Q: What surface of the twitching motility protein PilT does this nanobody cover?

The target sequence is: MTSSDVPTNPTVLNTTVLSNFSSIDRVDVLAGLSGICTVPVVREELEAGVADHPYLSPAVDAIDECIPVAPISETVANREAIVRGHLDPGEAQAFALADVHDGRLLTDDGDARSFSKEQGVTVVGSVGVLLAAIDAGRIDEPTANEWLTTWIDDFGYYVPYRDISEYR

The starting nanobody is: QVQLVESGGGLVQAGGSLRLSCAASGFTFSSNIMGWYRQAPGKQRELVAAISTSGSTNYADFVEGRFTISRGNAKNTVYLQMNSLSVEDTAVYYCATYDVNTDGGDTFYWGQGTQVTVSS

Folding the sequences together gives this model.
């Protein structure tokens, strides 16, 4: 098998960002990103979580339909093994894919974000996705503010402002 | 490497005051949103106060009026002045930063926390 199954400069989804967009039933916003994919361990984490957290079902459905699961090469698996001491399993595999393929990691997890920055891997969180979607004209600011409010009030998202303009 | 080091916690009687400080390094302080969060035993971590790059402040409903967040950009330090403390304010307090435009992405970091204990 060739690396042609992994997008060039992939946008690699971790569980945290997928969960946020699943919670508002808007995983389609993620599916529209260039080079979008996830990794097998992230799929397993989401599938395991659905019983306790039914709002994760849209994310699992989207992985089955429009968000590819990247194959894990030996090179990626070796990198994953090295970073497992610093990152949880899904984060380690997603980070390793992004690192090996010169991609970016989409995660809201603070430890993963810090580690990725130290290693020179670009990291984007759910707020960053909202900003990019607004700039592309795919959503407007009132819509992003509604989603932020839902995440903060109903899902414990830690970000400090409900108004997306404060993050510019 | 981003570092956030909280200080100023401790034991205080109800009705008293404390001032928390957070020394920041490893990033451009003036370009980041700064915040304070807290976590009491058995509870979820919650926002206390935030201050944006423009100086715009946001306070949780439960602390507005008693606490004041400020930032000293020349000292790379964010402060939380806490007055009229009650037992319900007992928690570990965490400094946090959000980087709005670094390297085409965004980042969110936490410090290790400082304990605040309010006795009756």
């Amino acid at each position: 098998m060739t690396s042609s199954d992994v997008p060039t400069n992939p946008t690699v989804l971790n569980t945290t960002v997928l969960s946020n967009f699943s919670s508002i039933d808007r995983v389609d916003v993620l599916a529209g990103l260039s080079g979008i994919c996830t990794v097998p361990v992230v799929r397993e984490e989401l599938e395991a979580g659905v019983a306790d957290h039914p709002y994760l079902s849209p994310a699992v459905d989207a992985i089955d339909e429009c968000i590819p699961v990247a194959p894990i090469s030996e090179t990626v698996a070796n990198r994953e093994a090295i970073v497992r001491g610093h990152l949880d399993p899904g984060e380690a595999q997603a980070f390793a894919l992004a690192d090996v393929h010169d991609g970016r990691l989409l995660t809201d997890d603070g430890d993963a974000r810090s580690f990725s920055k130290e290693q020179g891997v670009t990291v984007v969180g759910s707020v960053g996705v909202l900003l990019a979607a607004i700039d592309a004209g795919r959503i407007d600011e009132p819509t992003a503010n509604e989603w932020l409010t839902t995440w903060i009030d109903d899902f414990g998202y830690y970000v400090p402002y409900r108004d997306i303009s404060e993050y510019r | 490497q981003v570092q956030l080091v909280e200080s100023g916690g401790g034991l205080v009687q109800a009705g008293g005051s404390l001032r928390l400080s957070c020394a920041a390094s490893g990033f451009t302080f003036s370009s980041n949103i700064m915040g304070w969060y807290r976590q009491a035993p058995g509870k979820q971590r919650e926002l206390v106060a935030a201050i944006s790059t423009s100086g715009s402040t946001n306070y949780a409903d439960f602390v507005e009026g008693r606490f004041t967040i400020s930032r000293g950009n020349a000292k790379n330090t964010v402060y939380l002045q806490m007055n009229s403390l009650s037992v319900e304010d007992t928690a570990v307090y965490y400094c946090a930063t959000y980087d709005v435009n670094t390297d085409g992405g965004d980042t969110f970091y936490w410090g290790q926390g400082t304990q605040v204990t309010v006795s009756s």

A: It covers a target loop running from Tyr158 to Tyr161 and the neighbouring helices. The nanobody's CDR2 and framework gather around that loop, while CDR3 reaches across to target Arg113, Lys117 and Val127. Numbering is sequential along each chain, not by an antibody scheme. All structures and binding outcomes here are computed, not measured.

Q: Evaluate the effect of I33F on affinity for the target.

A: Predicted affinity decreases sharply. Ile33, in CDR1, rests against target Tyr161 and Tyr167. Phenylalanine trades Tyr167 for Pro160 and the pose shifts, costing binder Tyr37 its hydrogen bond to target Tyr158 and binder Val100 its contact with Tyr167. The ring is probably too bulky. The starting design remains the incumbent, the best so far.

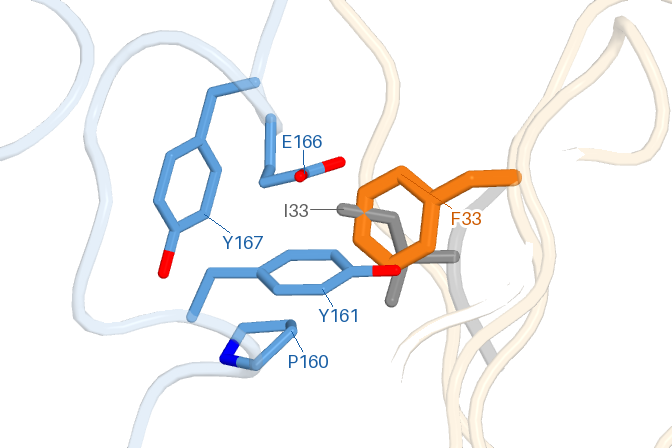
I33F is shown with the old side chain gray, the new one orange, and target Pro160, Tyr161, Glu166 and Tyr167 blue. Each close-up shows one of several predicted models, with close polar atoms joined by dashes; only those that persist from model to model count as bonds in the text.

Q: How is the thermodynamic favourability of binding affected by S52L?

A: It is predicted to go down steeply. Ser52, in CDR2, lies against target Tyr161 and hydrogen-bonds to it through its own backbone. With leucine, no reliable bound arrangement emerges, perhaps because a larger, greasy side chain cannot fit beside that ring.

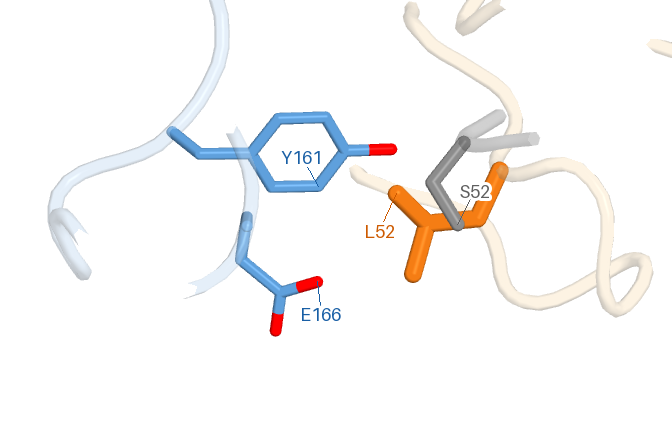
S52L is shown beside target Tyr161 and Glu166.

Q: Does the S52R variant bind less well than the incumbent?

A: Yes, less well in the prediction. Arginine keeps the contacts with target Tyr161, forms a salt bridge with Glu166 and bonds to the backbones of Glu166 and Arg168. However, binder Ala50 loses its backbone hydrogen bond to Tyr161, suggesting that the additions do not repay disturbing CDR2.

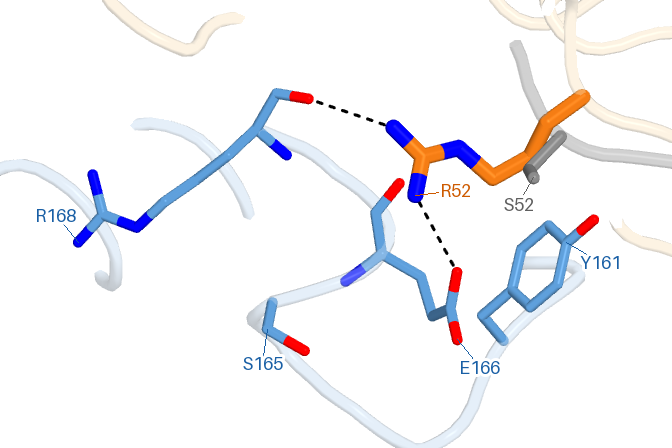
S52R is shown with target Tyr161, Ser165, Glu166 and Arg168.

Q: What does G105P do to affinity?

A: Computed affinity decreases. Gly105, in CDR3, only grazes target Val123 and Val124. Proline makes no lasting contact, and neighbouring binder Asp106 loses its backbone-to-backbone hydrogen bond with Val123. Proline's rigid ring may restrict the shape this loop needs.

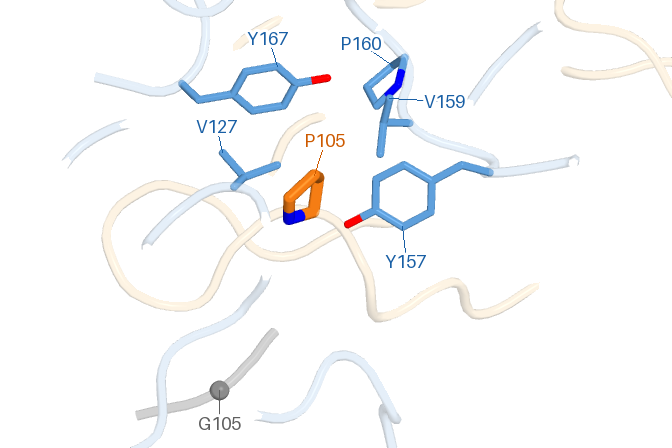
G105P is shown with target Val127, Tyr157, Val159, Pro160 and Tyr167, the old binder overlaid on the new pose.

Q: How does A50V affect the favourability of binding?

A: It goes down greatly in the model. Ala50, in CDR2, nestles against target Pro160 and Tyr161, its backbone bonded to the latter. Valine yields no dependable pose, so the space may be too tight for a branched side chain.

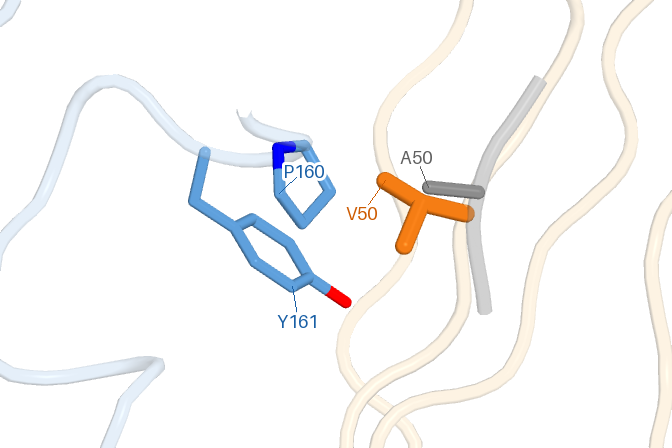
A50V is shown against target Pro160 and Tyr161.

Q: Does T57K/V100W/D106Q bind less well than the incumbent?

A: Yes, weaker binding is predicted. In CDR2, position 57 only brushes target Tyr161 either way. In CDR3, Trp100 keeps valine's contact with target Tyr167 and adds a bond to its backbone. Neutral Gln106 reaches target Val127 and Gly128 but gives up aspartate's salt bridge to Arg113 and backbone bond with Val123. The lost charge is a plausible cause, though this round cannot separate the edits.

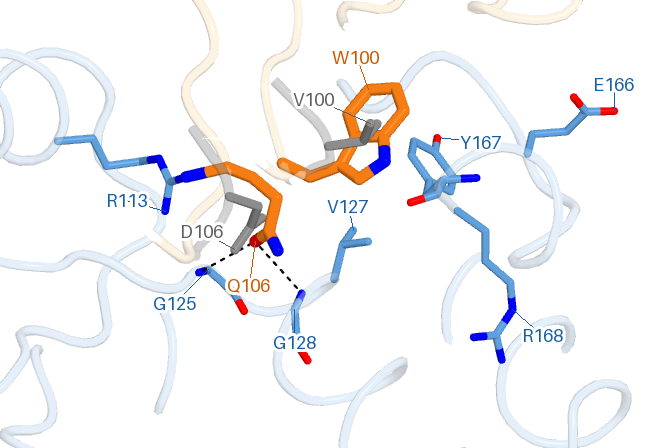
D106Q and V100W are shown with target residues including Arg113, Gly125, Val127 and Tyr167.

Q: Evaluate the effect of S52Y/F108M/Y109D on affinity.

A: Predicted affinity decreases sharply. In the incumbent, Ser52 meets target Tyr161, while CDR3's Phe108 and Tyr109 lean on target Tyr158 and Ser114 respectively. The variant has no trustworthy pose. Bulk at position 52 would fit the earlier rounds, but the other edits may contribute.

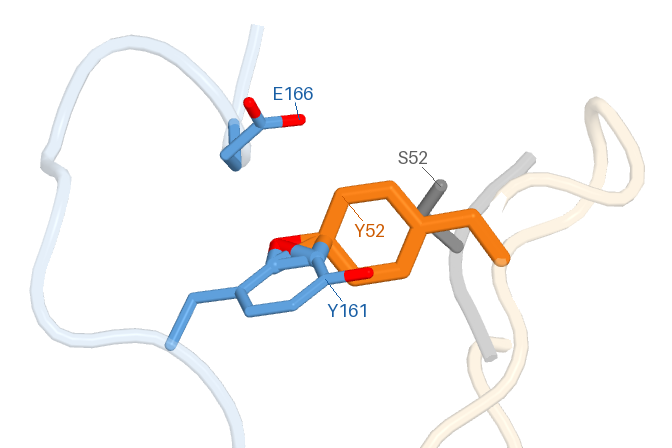
S52Y is shown beside target Tyr161 and Glu166.

Q: How is the favourability of binding affected by A50G?

A: It is computed to fall a long way. Glycine removes the methyl group that sits against target Pro160 and Tyr161, and no convincing complex emerges. Together with valine, this suggests a small space that alanine just fills, although glycine may also loosen the backbone.

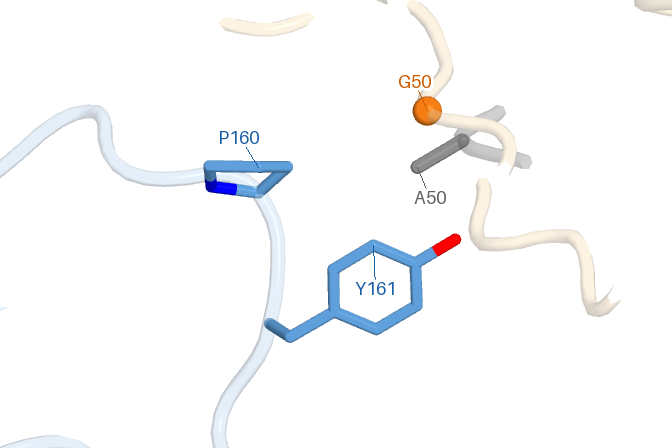
A50G is shown against target Pro160 and Tyr161.

Q: Does the G104T variant bind less well than the incumbent?

A: No, it is predicted to bind better, and G104T is carried forward. This CDR3 position skims target Val124 as glycine, and Lys117 and Thr122 as threonine. Elsewhere, binder Tyr98 moves from target Val127 to Pro160, binder Val100 picks up Val127, and binder Asp106 loses its backbone bond to target Arg113. The benefit seems indirect, perhaps through a reshaped loop.

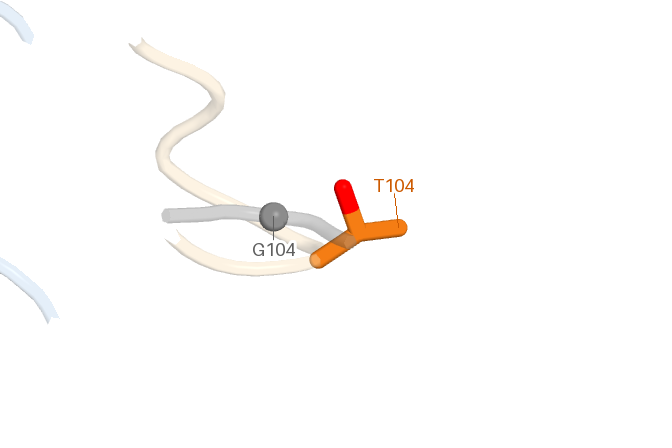
G104T is shown with no target residue near enough to draw.

Q: What is the effect of G105P/D106S/F108I on affinity?

A: Modelled affinity decreases. Binder Pro105 gains a backbone bond with target Gly125 and contact with Gly128 and Leu131. But Ser106 offers target Arg113 a hydrogen bond in place of a salt bridge, and Ile108 scarcely reaches target Tyr158, which phenylalanine lies against. These CDR3 losses may outweigh the gains, though no single edit can be blamed.

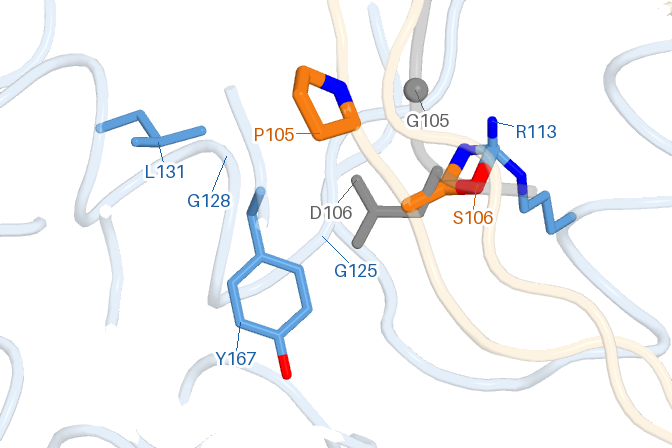
D106S and G105P are shown with target Arg113, Gly125, Gly128, Leu131 and Tyr167, the old binder overlaid on the new pose.

Q: How does D106W alone affect the favourability of binding?

A: It drops steeply in the prediction. Binder Asp106 pairs with the positive charge of target Arg113 and bonds to the backbones of Val123 and Gly125. Tryptophan replaces these with a backbone bond to Arg113 and contact with Val127. The pose shifts, and binder Val100 leaves target Val127 and Leu131. A small, acidic side chain appears to anchor CDR3 here.

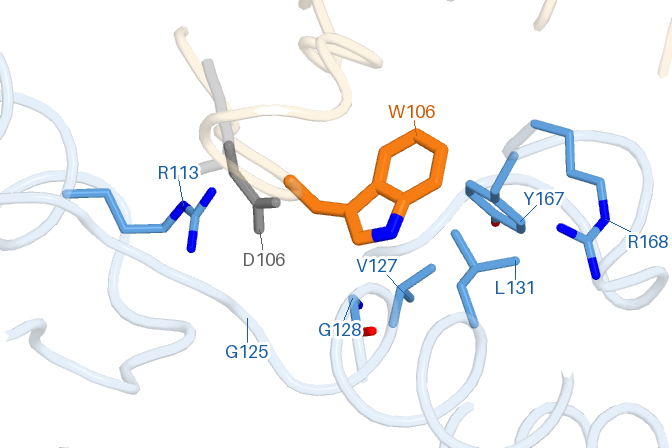
D106W is shown with target residues including Arg113, Gly125, Val127 and Leu131.

Q: Does S52I bind less well than the incumbent?

A: Yes, it is expected to bind far less well. In this incumbent, Ser52 hydrogen-bonds to target Glu166 as well as meeting Tyr161. Isoleucine has no hydroxyl, adds bulk and gives no credible pose. Every replacement so far is consistent with a need for something small and polar.

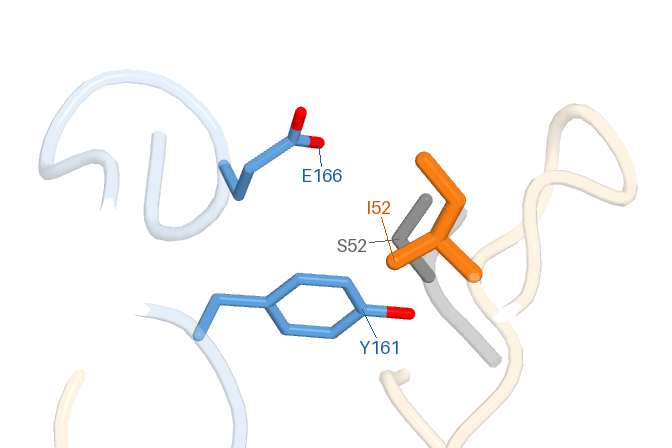
S52I is shown beside target Tyr161 and Glu166.

Q: Evaluate the effect of S56G on affinity.

A: Predicted affinity decreases. Ser56, in CDR2, bonds to target Tyr161 through its backbone and to Glu166 through its hydroxyl. Glycine keeps only the backbone bond, and binder Phe108 loses contact with target Tyr158. The hydroxyl probably helps hold CDR2 in place.

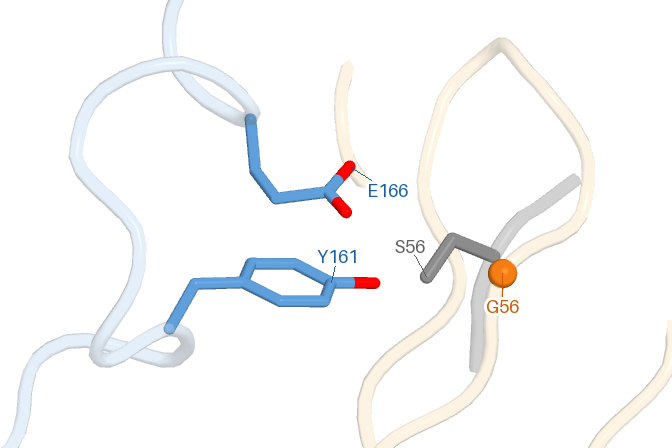
S56G is shown with target Tyr161 and Glu166.

Q: How is the favourability of binding affected by I51T/T102Y/Y109S?

A: It is predicted to go up, and all three edits join the incumbent. In CDR2, Thr51 keeps isoleucine's backbone bond to target Tyr161. In CDR3, Tyr102 retains threonine's contacts with target Gly128 and Ala132, spreads onto Leu33, Val124 and Val129, and hydrogen-bonds to target Arg104. Binder Ser109 gives up tyrosine's contacts with target Lys117 and Glu118. The broad ring at 102 is a likely contributor, but its effect is not isolated.

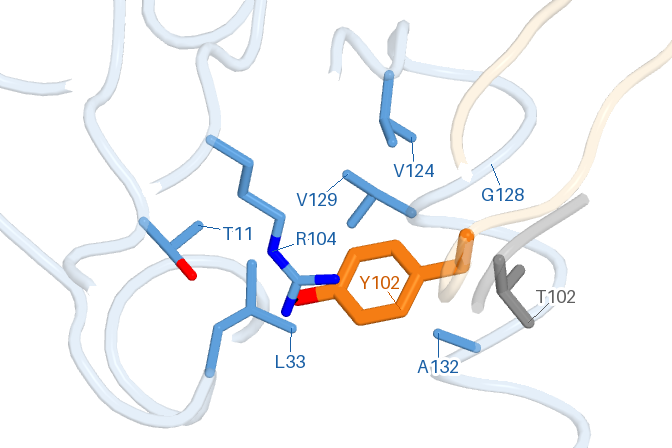
T102Y is shown with target residues including Leu33, Arg104, Val124, Gly128 and Ala132.

Q: Does the N101D variant bind less well than the incumbent?

A: No, about as well in the model. Either side chain at this CDR3 position hardly meets target Val124, so the new charge has no evident partner. Binder Asp106 gains a backbone bond to target Lys117 without clear benefit, and the edit is not kept.

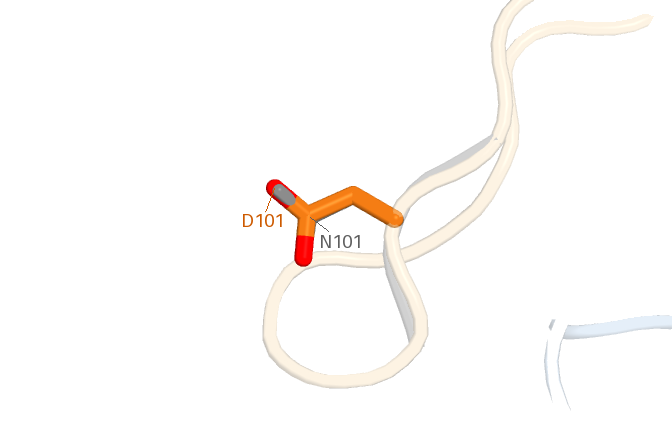
N101D is shown with no target residue within drawing range.

Q: What does I33S do to affinity?

A: Computed affinity decreases greatly. Binder Ile33 now lies against target Pro160, Tyr161 and Tyr167. Serine hydrogen-bonds to Tyr161 and the Glu166 backbone but leaves Pro160 and Tyr167, while binder Tyr37 and Ala50 lose their bonds to the target loop. Alongside I33F, this points to a need for a medium-sized hydrophobic side chain.

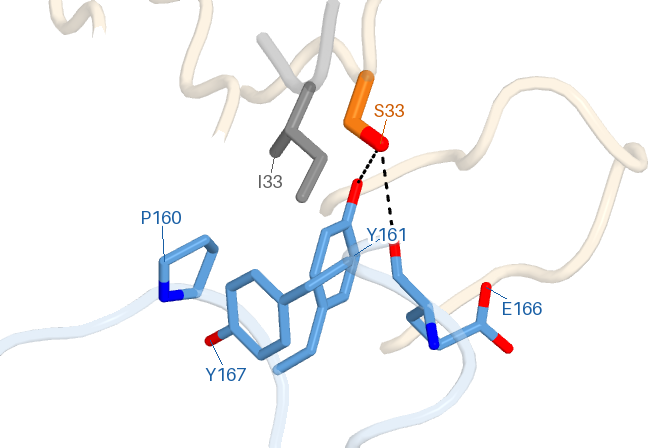
I33S is shown with target Pro160, Tyr161, Glu166 and Tyr167.

Q: How does D103K affect the favourability of binding?

A: It goes up in the prediction, and the edit is kept. Asp103, in CDR3, just brushes target Arg104, and lysine has no persistent contact. Next door, binder Tyr102 leaves target Val124, gains Leu131 and hydrogen-bonds to Asp135, while binder Thr51 and Ser54 lose hydrogen bonds. The contacts do not settle the cause, though a positive charge may suit this acidic target.

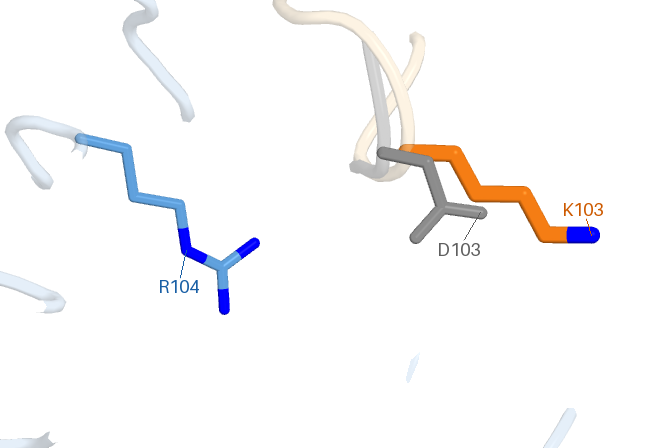
D103K is shown near target Arg104.

Q: Does Y102T/T104G/S109Y bind less well than the incumbent?

A: Yes, far less well by prediction. These edits restore the starting residues. Binder Thr102 loses tyrosine's hold on target Arg104, Gly128, Leu131, Ala132 and Asp135, and binder Gly104 loses a faint contact with target Thr122. Binder Tyr109 regains target Lys117, apparently too little to compensate. This fits a role for binder Tyr102 and Thr104 without separating them.

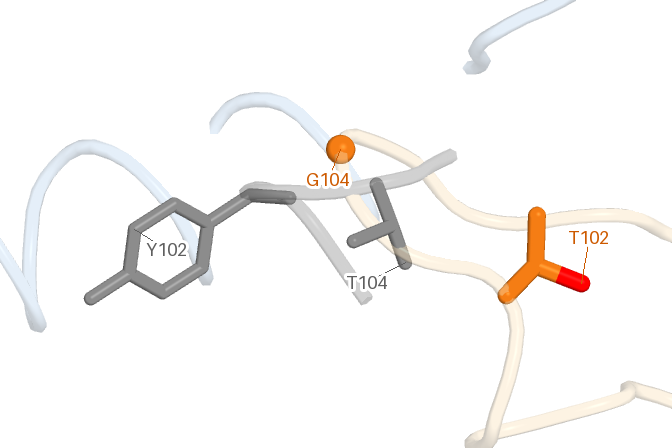
Y102T and T104G are shown with the old binder overlaid on the new pose and no target residue close enough to draw.

Q: Which design comes out best overall?

A: The one carrying I51T/T102Y/D103K/G104T/Y109S, which has a confidently modelled interface and is predicted to bind far better than the start.

Its sequence is: QVQLVESGGGLVQAGGSLRLSCAASGFTFSSNIMGWYRQAPGKQRELVAATSTSGSTNYADFVEGRFTISRGNAKNTVYLQMNSLSVEDTAVYYCATYDVNYKTGDTFSWGQGTQVTVSS

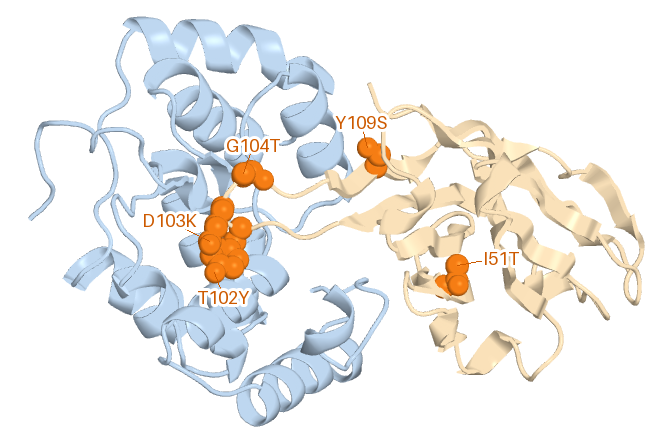
The whole final complex is shown with the target pale blue, the binder pale orange and the side chains that differ from the start as orange spheres.

Q: What does this target want from a binder?

A: The predictions favour a close fit around target Pro160 and Tyr161. On the binder, that means medium-sized, hydrophobic Ile33, the lone methyl of Ala50, and small, polar Ser52 and Ser56, supported by framework Tyr37 against target Tyr158.

In CDR3, they favour acidic Asp106 facing target Arg113, and threonine over glycine at 104. The best design also has aromatic Tyr102 on the target helix bearing Leu131 and Asp135, and nonpolar packing from binder Tyr98, Val100 and Phe108, though none of these is tested alone. Positions with little contact can still matter, as the preference for lysine over aspartate at 103 shows.

They argue against resizing binder positions 33 or 50, enlarging 52, removing the hydroxyl at 56, placing proline at 105 or replacing the aspartate at 106, even when the edit brings new contacts.